# Designing a minibinder against peptide deformylase

The target is peptide deformylase from Armatimonadota.

Target sequence: MAKTAAKLTELIREGDPIVKYEGEGERILRENSKPVAQFTEDIAELVSRMETIMRDANGVGLAAPQLGILKRIFVYDAGDGFHAIINPKILQRKGEQLGVEGCLSIPGLYGDVLRANEVVVKGMDQYGNPVRLREEGLGARVIQHEFDHLEGILFIDRADPDSLRWGRGEEEGDDEDEDEGEPPSTRE

Starting binder: EEEETLEEFNKRIDKRKKRLKKYHKRLNKRMEKMLKKLEEENKKSGGKDPEVKRKIRMLKLIMKDFEKLYKEQMERYKERQEEYAEKMERLAQ

Folding the sequences together gives this model.
């Protein structure tokens, strides 16, 4: 009975588990994720698997949609320890920071993205316990980046177009000083 | 009373449309430059570098997706202007 439904971890692709922005992955990465309604043991198992995948890929964050699982779950470790946040809500955004972003689902592409410098996020951990975190700098950047994934938003939607490049370092950017324009809003 | 006039609303929306057009133009220009470099590299390798081919496919898909997003957002701005005009027409009756 309890095992007639697929476990969430069984939905993870074999081989390379990370969905790429190509083929069906383009559609998957653009969908909104749904809240977790029940905190079964599958959730904690998924979070454990996400940590392993994130670390094996040398990532600082990972969202469940990047594994093809359209649930509002992300994990991150910005240097102060591993965190999982389920059904997240960003309560506050303060300040600004400009910094380099890339995405495990868009390998090799990088860009400069403006984010709030500080955020307060709330949600649940993988056991259903409430969590509330305040992050600055890299942590705030990662939370905003991963939260966007849950809404089908990719860093390329927000990046300075002239900063897009192959590789993490700054390369020959366009030096034209133009009005920045406005990035597209969320798809819906 | 404190609502925007139709003219004020349209001016604000037209400004947003203009900014979006500029952003879209810059994005296309950048991605076309990146794509041109990759296509030259692919030609030199005789189509034998699978990583170059992957990057080309990825850029083309991104450009297509952004064209769709641009069109959708422009249509949404048009819809908002039409909805507001209809609202203001009713308030005048």
């Amino acid at each position: 009975m309890a095992k007639t439904a697929a476990k969430l971890t069984e939905l993870i692709r074999e081989g390379d588990p990370i969905v790429k922005y190509e083929g069906e992955g383009e559609r998957i990465l653009r969908e909104n994720s749904k809240p977790v309604a029940q905190f079964t043991e599958d959730i904690a198992e998924l979070v454990s698997r996400m940590e392993t995948i994130m670390r094996d890929a040398n990532g600082v964050g990972l969202a469940a949609p990047q594994l093809g699982i359209l649930k509002r779950i992300f994990v991150y470790d910005a240097g102060d320890g591993f965190h999982a946040i389920i059904n997240p809500k960003i309560l506050q955004r303060k300040g600004e920071q400009l910094g380099v972003e890339g995405c495990l689902s868009i390998p090799g592409l990088y860009g400069d993205v403006l984010r709030a410098n500080e955020v307060v996020v709330k949600g649940m951990d993988q056991y259903g316990n409430p969590v509330r975190l305040r992050e600055e700098g890299l942590g705030a950047r990662v939370i905003q980046h991963e939260f966007d994934h849950l809404e089908g938003i990719l860093f390329i939607d927000r990046a300075d177009p002239d900063s897009l490049r192959w590789g993490r370092g700054e390369e020959e950017g366009d030096d034209e000083d133009e009005d920045e324009g406005e990035p597209p809003s969320t798809r819906e | 009373e404190e609502e925007e006039t139709l003219e004020e609303f349209n001016k604000r929306i037209d400004k947003r449309k203009k900014r979006l057009k500029k952003y879209h133009k810059r994005l296309n220009k950048r991605m076309e430059k990146m794509l041109k470099k990759l296509e030259e590299e692919n030609k030199k390798s005789g189509g034998k570098d699978p990583e170059v081919k992957r990057k080309i496919r990825m850029l083309k898909l991104i450009m297509k997706d952004f064209e769709k997003l641009y069109k959708e957002q422009m249509e949404r701005y048009k819809e908002r202007q039409e909805e507001y005009a209809e609202k203001m027409e009713r308030l005048a009756q």

All structures and binding outcomes here are computed predictions, not measurements.

Mutant 1. The Lys29Arg, Met58Leu variant is a stronger predicted binder than the parent sequence, meaning the best design so far. On the binder's first helix, Lys29 forms a salt bridge with target Glu176, whereas Arg29 finds no lasting partner. On the second helix, Leu58 rests against target Ile106 and Trp166, as methionine does, and binder Met31 now reaches target Leu164. Branched, less flexible leucine may suit this hydrophobic patch, but neither swap is tested alone. Both carry forward.

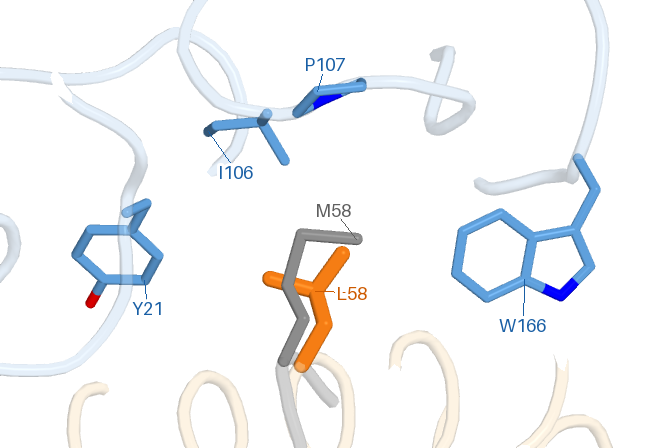
Met58Leu, with the old side chain in gray, the new one in orange, and target Tyr21, Ile106, Pro107 and Trp166 in blue. Dashes in these pictures mark polar contacts in a single prediction; a bond that most other predictions lack is treated as absent in the text.

Mutant 2. Phe66Tyr with Leu69Met brings no change in predicted engagement of the target. Both sit on the second helix. Tyr66 keeps phenylalanine's contacts with target Ile156 and Asp157 and adds hydrogen bonds to them, while both new side chains reach target Pro184. The bonds may only repay the cost of taking a hydroxyl out of water. The parent sequence stays.

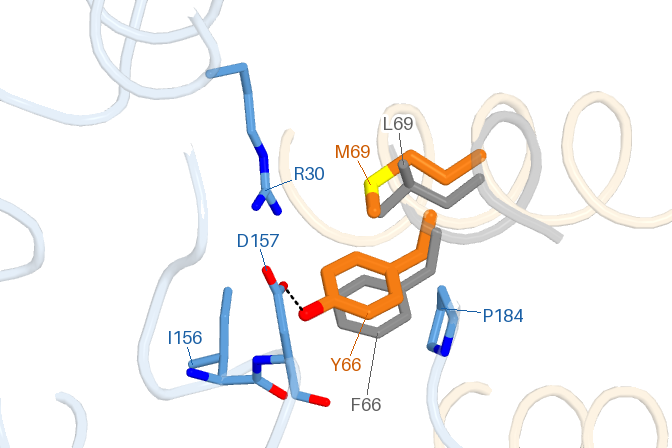
Phe66Tyr and Leu69Met near target Arg30, Ile156, Asp157 and Pro184.

Mutant 3. The Met34Tyr, Leu59Phe variant probably binds far worse, by prediction, and cannot be placed reliably on the target. In the parent sequence, Met34 lies along target Leu164, Arg165 and Trp166, and Leu59 meets that tryptophan from the other helix. Bulky rings may crowd this site, though either swap could be responsible. Both are discarded.

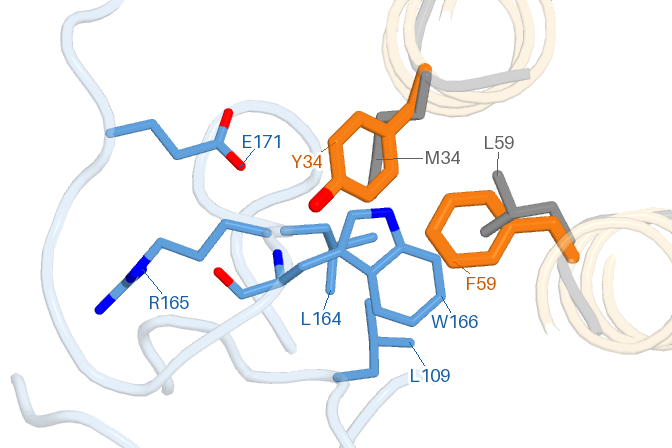
Met34Tyr and Leu59Phe overlaid on the parent pose, near target Leu164, Arg165 and Trp166.

Mutant 4. The Leu20Ile, Arg54Tyr variant is essentially no different from the parent sequence in predicted binding. Neither leucine nor isoleucine at binder position 20 holds a contact. On the second helix, Tyr54 preserves arginine's hydrogen bond to the backbone of target Pro107 and also leans on that residue, suggesting that positive charge is unnecessary here. Neither swap is kept.

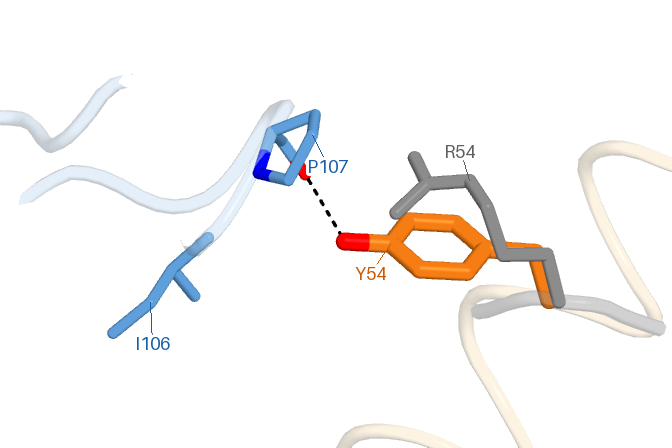
Arg54Tyr beside target Ile106 and Pro107.

Mutant 5. The predicted outcome of Arg26Lys with Arg54Ala is a loss of engagement. On the first helix, Arg26 bridges target Asp160 and Asp162, but lysine keeps only the Asp162 bridge, perhaps because it lacks arginine's broad guanidinium group. Alanine at 54 cannot supply the hydrogen bond to target Pro107. Either loss could matter, and the parent sequence stands.

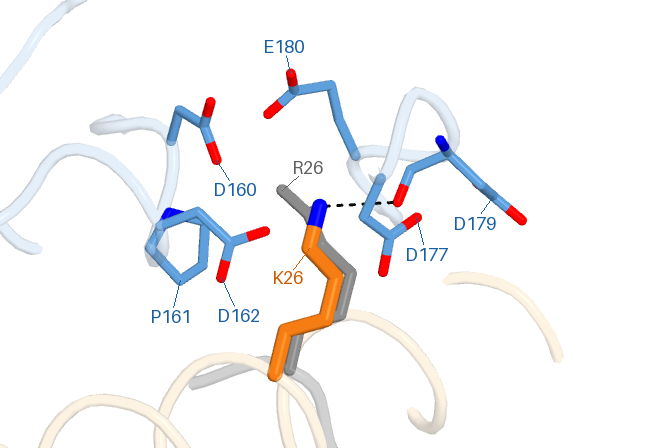
Arg26Lys beside target Asp160, Pro161 and Asp162.

Mutant 6. The Tyr23Trp, Gln73Asp variant is expected to bind the target better. On the first helix, Trp23 retains tyrosine's contact with target Pro161 and its hydrogen bond to the Ala159 backbone, while the larger ring also touches target Asp157 and Ser185. On the second helix, Asp73 forms a salt bridge with target Arg187, where glutamine has no stable partner. Broader packing and charge pairing could both help. This becomes the parent sequence.

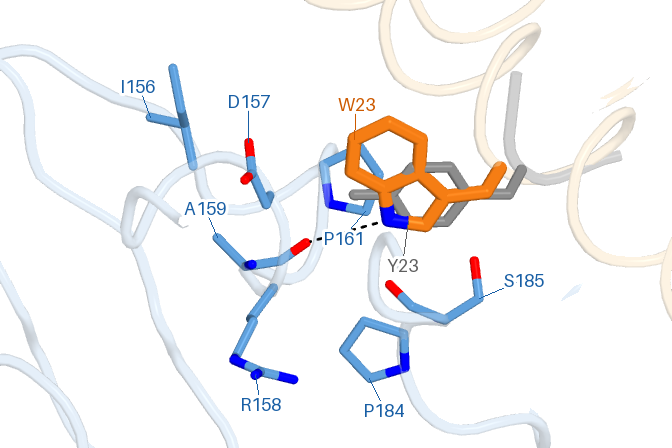
Tyr23Trp among target Asp157, Ala159, Pro161 and Ser185.

Mutant 7. The Trp23Tyr, Lys33Arg variant is a weaker predicted binder than the parent sequence. Tyr23 hydrogen bonds to the backbone of target Ile156, Asp157 and Ala159, but gives up tryptophan's packing against Asp157 and Ser185. Farther along the helix, Arg33 loses lysine's salt bridge to target Asp175. The added hydrogen bonds apparently fail to compensate, and both swaps are dropped.

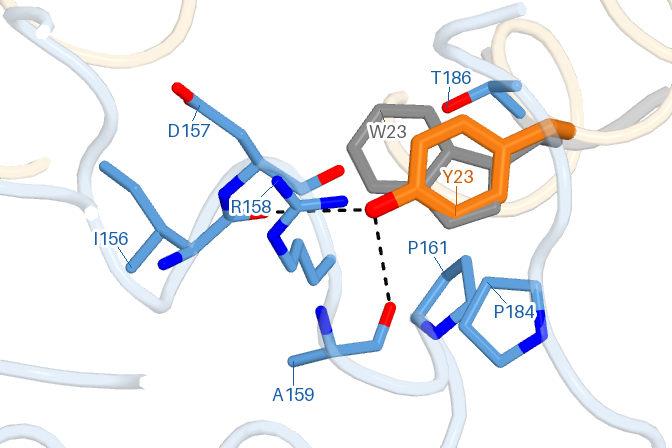
Trp23Tyr near target Ile156, Asp157, Ala159 and Pro161.

Mutant 8. Trp23Arg with Ile62Ser brings a large predicted loss of engagement, leaving no trustworthy binding arrangement. Arginine replaces the ring lying against target Pro161, and small, polar serine replaces the second-helix isoleucine that touches target Tyr21 and Ile156. Removing nonpolar surface from both helices is a plausible cause, but the effects cannot be separated. Neither swap survives.

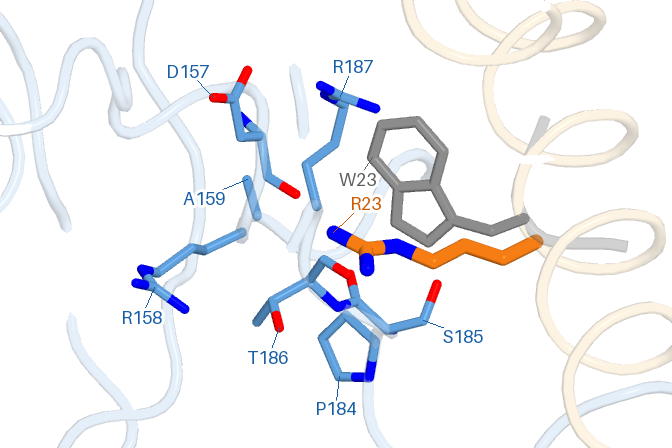
Trp23Arg overlaid on the parent pose, near target Asp157, Ala159 and Ser185.

Mutant 9. The Arg26Met, Leu58Glu variant is expected to bind far worse, and its placement is uncertain. Methionine cannot form Arg26's salt bridges with target Asp160 and Asp162. Glutamate puts a charge where Leu58 meets hydrophobic target Ile106 and Trp166. Either mismatch might be enough, and the parent sequence remains.

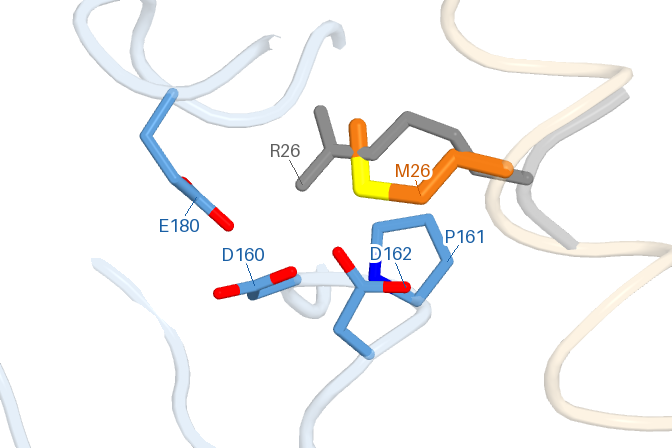
Arg26Met overlaid on the parent pose, near target Asp160, Pro161, Asp162 and Glu180.

Mutant 10. The Trp23Tyr, Arg29Lys variant binds more weakly than the parent sequence in the prediction. Neither side chain at binder position 29 holds a contact here, while Tyr23 again trades packing for backbone hydrogen bonds. Since mutant 7 shares this swap and this outcome, tryptophan's broader surface is the likely advantage. Trp23 and Arg29 stay.

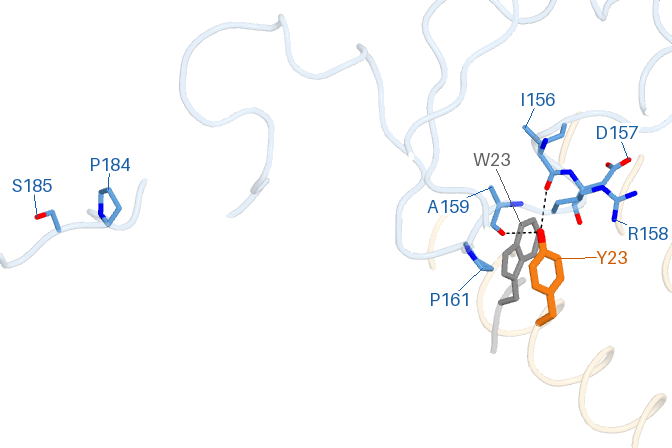
Trp23Tyr beside target Asp157, Ala159, Pro161 and Ser185.

Mutant 11. Leu59Ile with Asp73Glu leaves predicted engagement about unchanged. Ile59 touches target Trp166 as leucine does. The longer Glu73 exchanges the salt bridge to target Arg187 for hydrogen bonds with target Ser185 and Thr186, so this loop seems to accept alternative polar contacts. Neither swap is adopted.

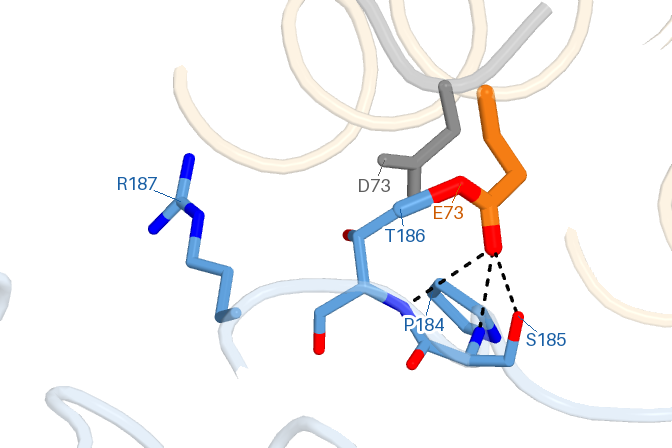
Asp73Glu beside target Ser185, Thr186 and Arg187.

Mutant 12. The Lys33Arg, Phe66Leu variant is expected to bind about equally well. Arg33 only grazes target Asp175, lysine's salt-bridge partner. Leu66 merely brushes target Ile156 and Asp157, where phenylalanine sits snugly. These contacts appear dispensable, which further implicates position 23 in mutant 7. The parent sequence is retained.

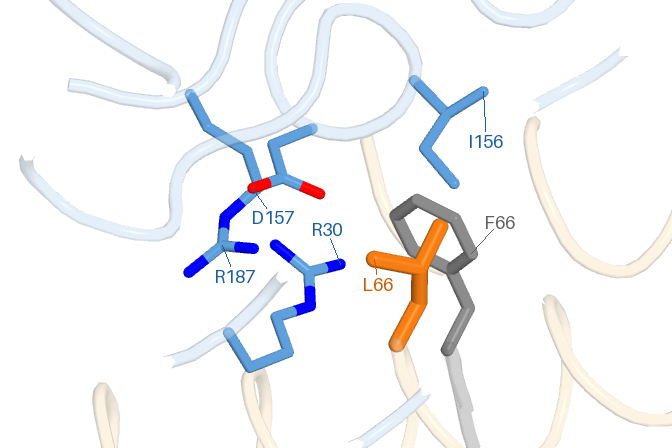
Phe66Leu near target Arg30, Ile156, Asp157 and Arg187.

Mutant 13. The Leu20Tyr, Leu27Lys variant is a stronger predicted binder than the parent sequence. Both swaps lie on the first helix. Tyr20 reaches target Pro183 and Pro184, which leucine does not hold in the parent, and aromatic rings often stack well on proline. Lys27 keeps leucine's contact with target Pro161 and adds a hydrogen bond to the Asp157 backbone. The binder also shifts: its Arg16 bonds to target Ser185 and its Arg19 to target Asp179 and Gly181, while Trp23 loses its hydrogen bond to target Ala159. Credit cannot be divided, and both swaps carry forward.

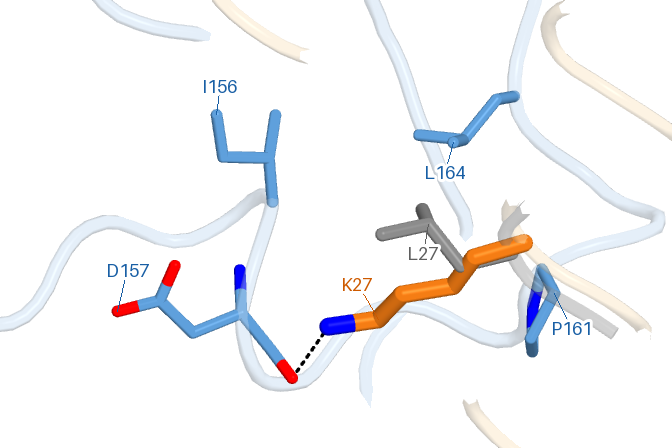
Leu27Lys near target Ile156, Asp157, Pro161 and Leu164.

Mutant 14. Arg16Lys with Lys55Arg produces no real change in predicted engagement. On the first helix, Lys16 loses arginine's hydrogen bond to target Ser185, apparently at little cost. On the second, Arg55 lies against target Trp166 as lysine does, perhaps because both offer a long aliphatic stem. The parent sequence stays.

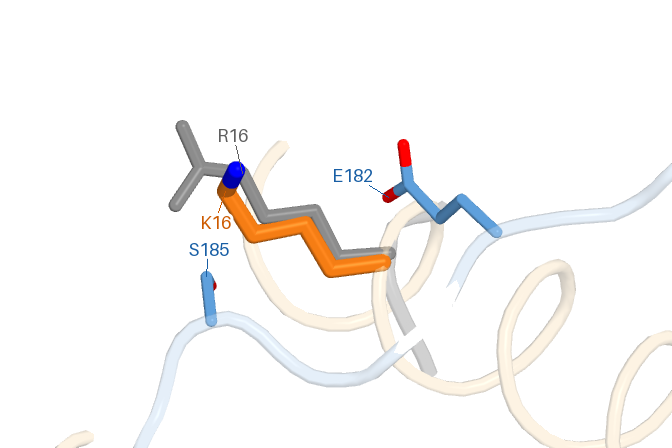
Arg16Lys near target Glu182 and Ser185.

Mutant 15. The Glu39Gln, Leu69Val variant is predicted to bind worse. Binder position 39 has no lasting target contact in either form. Shorter Val69 loses leucine's contact with target Arg187 and only skims target Arg30. Lost reach is a plausible explanation, as is valine's poorer fit in helices, though the swap is not isolated. Neither is kept.

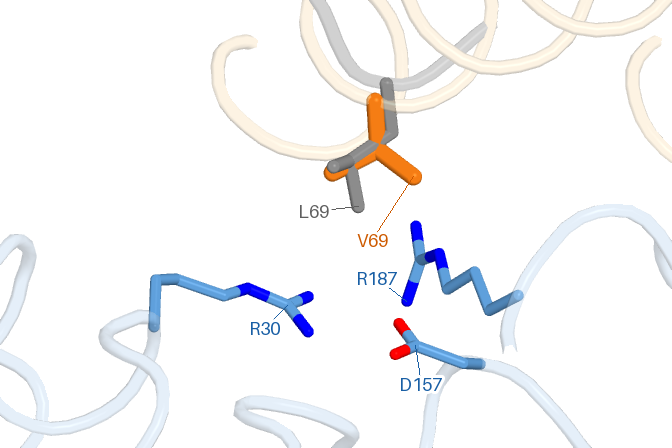
Leu69Val near target Arg30, Asp157 and Arg187.

The best design overall is mutant 13, which carries Leu20Tyr, Tyr23Trp, Leu27Lys, Lys29Arg, Met58Leu and Gln73Asp. It is predicted to bind far better than the starting binder, with a confidently modelled interface.

Final binder: EEEETLEEFNKRIDKRKKRYKKWHKRKNRRMEKMLKKLEEENKKSGGKDPEVKRKIRLLKLIMKDFEKLYKEDMERYKERQEEYAEKMERLAQ

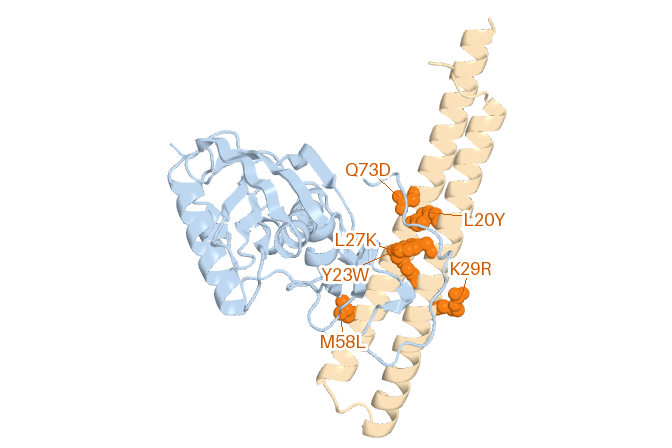
The final complex, with the target in pale blue, the binder in pale orange, and side chains that differ from the start as orange spheres.

For this target, the predictions favor large aromatics on the binder's first helix, against the proline-bearing stretches: tryptophan at 23 by target Pro161, and tyrosine at 20 by target Pro183 and Pro184. Nearby, they favor arginine at 26 for target Asp160 and Asp162, and lysine at 27 for the target's Asp157 backbone.

They also favor aliphatic side chains at binder positions 34, 58 and 59 around target Trp166, and at 62 against target Tyr21 and Ile156. Binder position 54 seems to want a hydrogen-bond donor, 69 a side chain of at least leucine's reach, and 73 an acid. Positions 16, 33, 55 and 66 tolerate the similar residues tried.

Because the swaps come in pairs, the cautions are inferences: avoid crowding target Trp166 with rings, putting polar groups at binder 58 or 62, removing Arg26, or trading Trp23's packing for extra hydrogen bonds.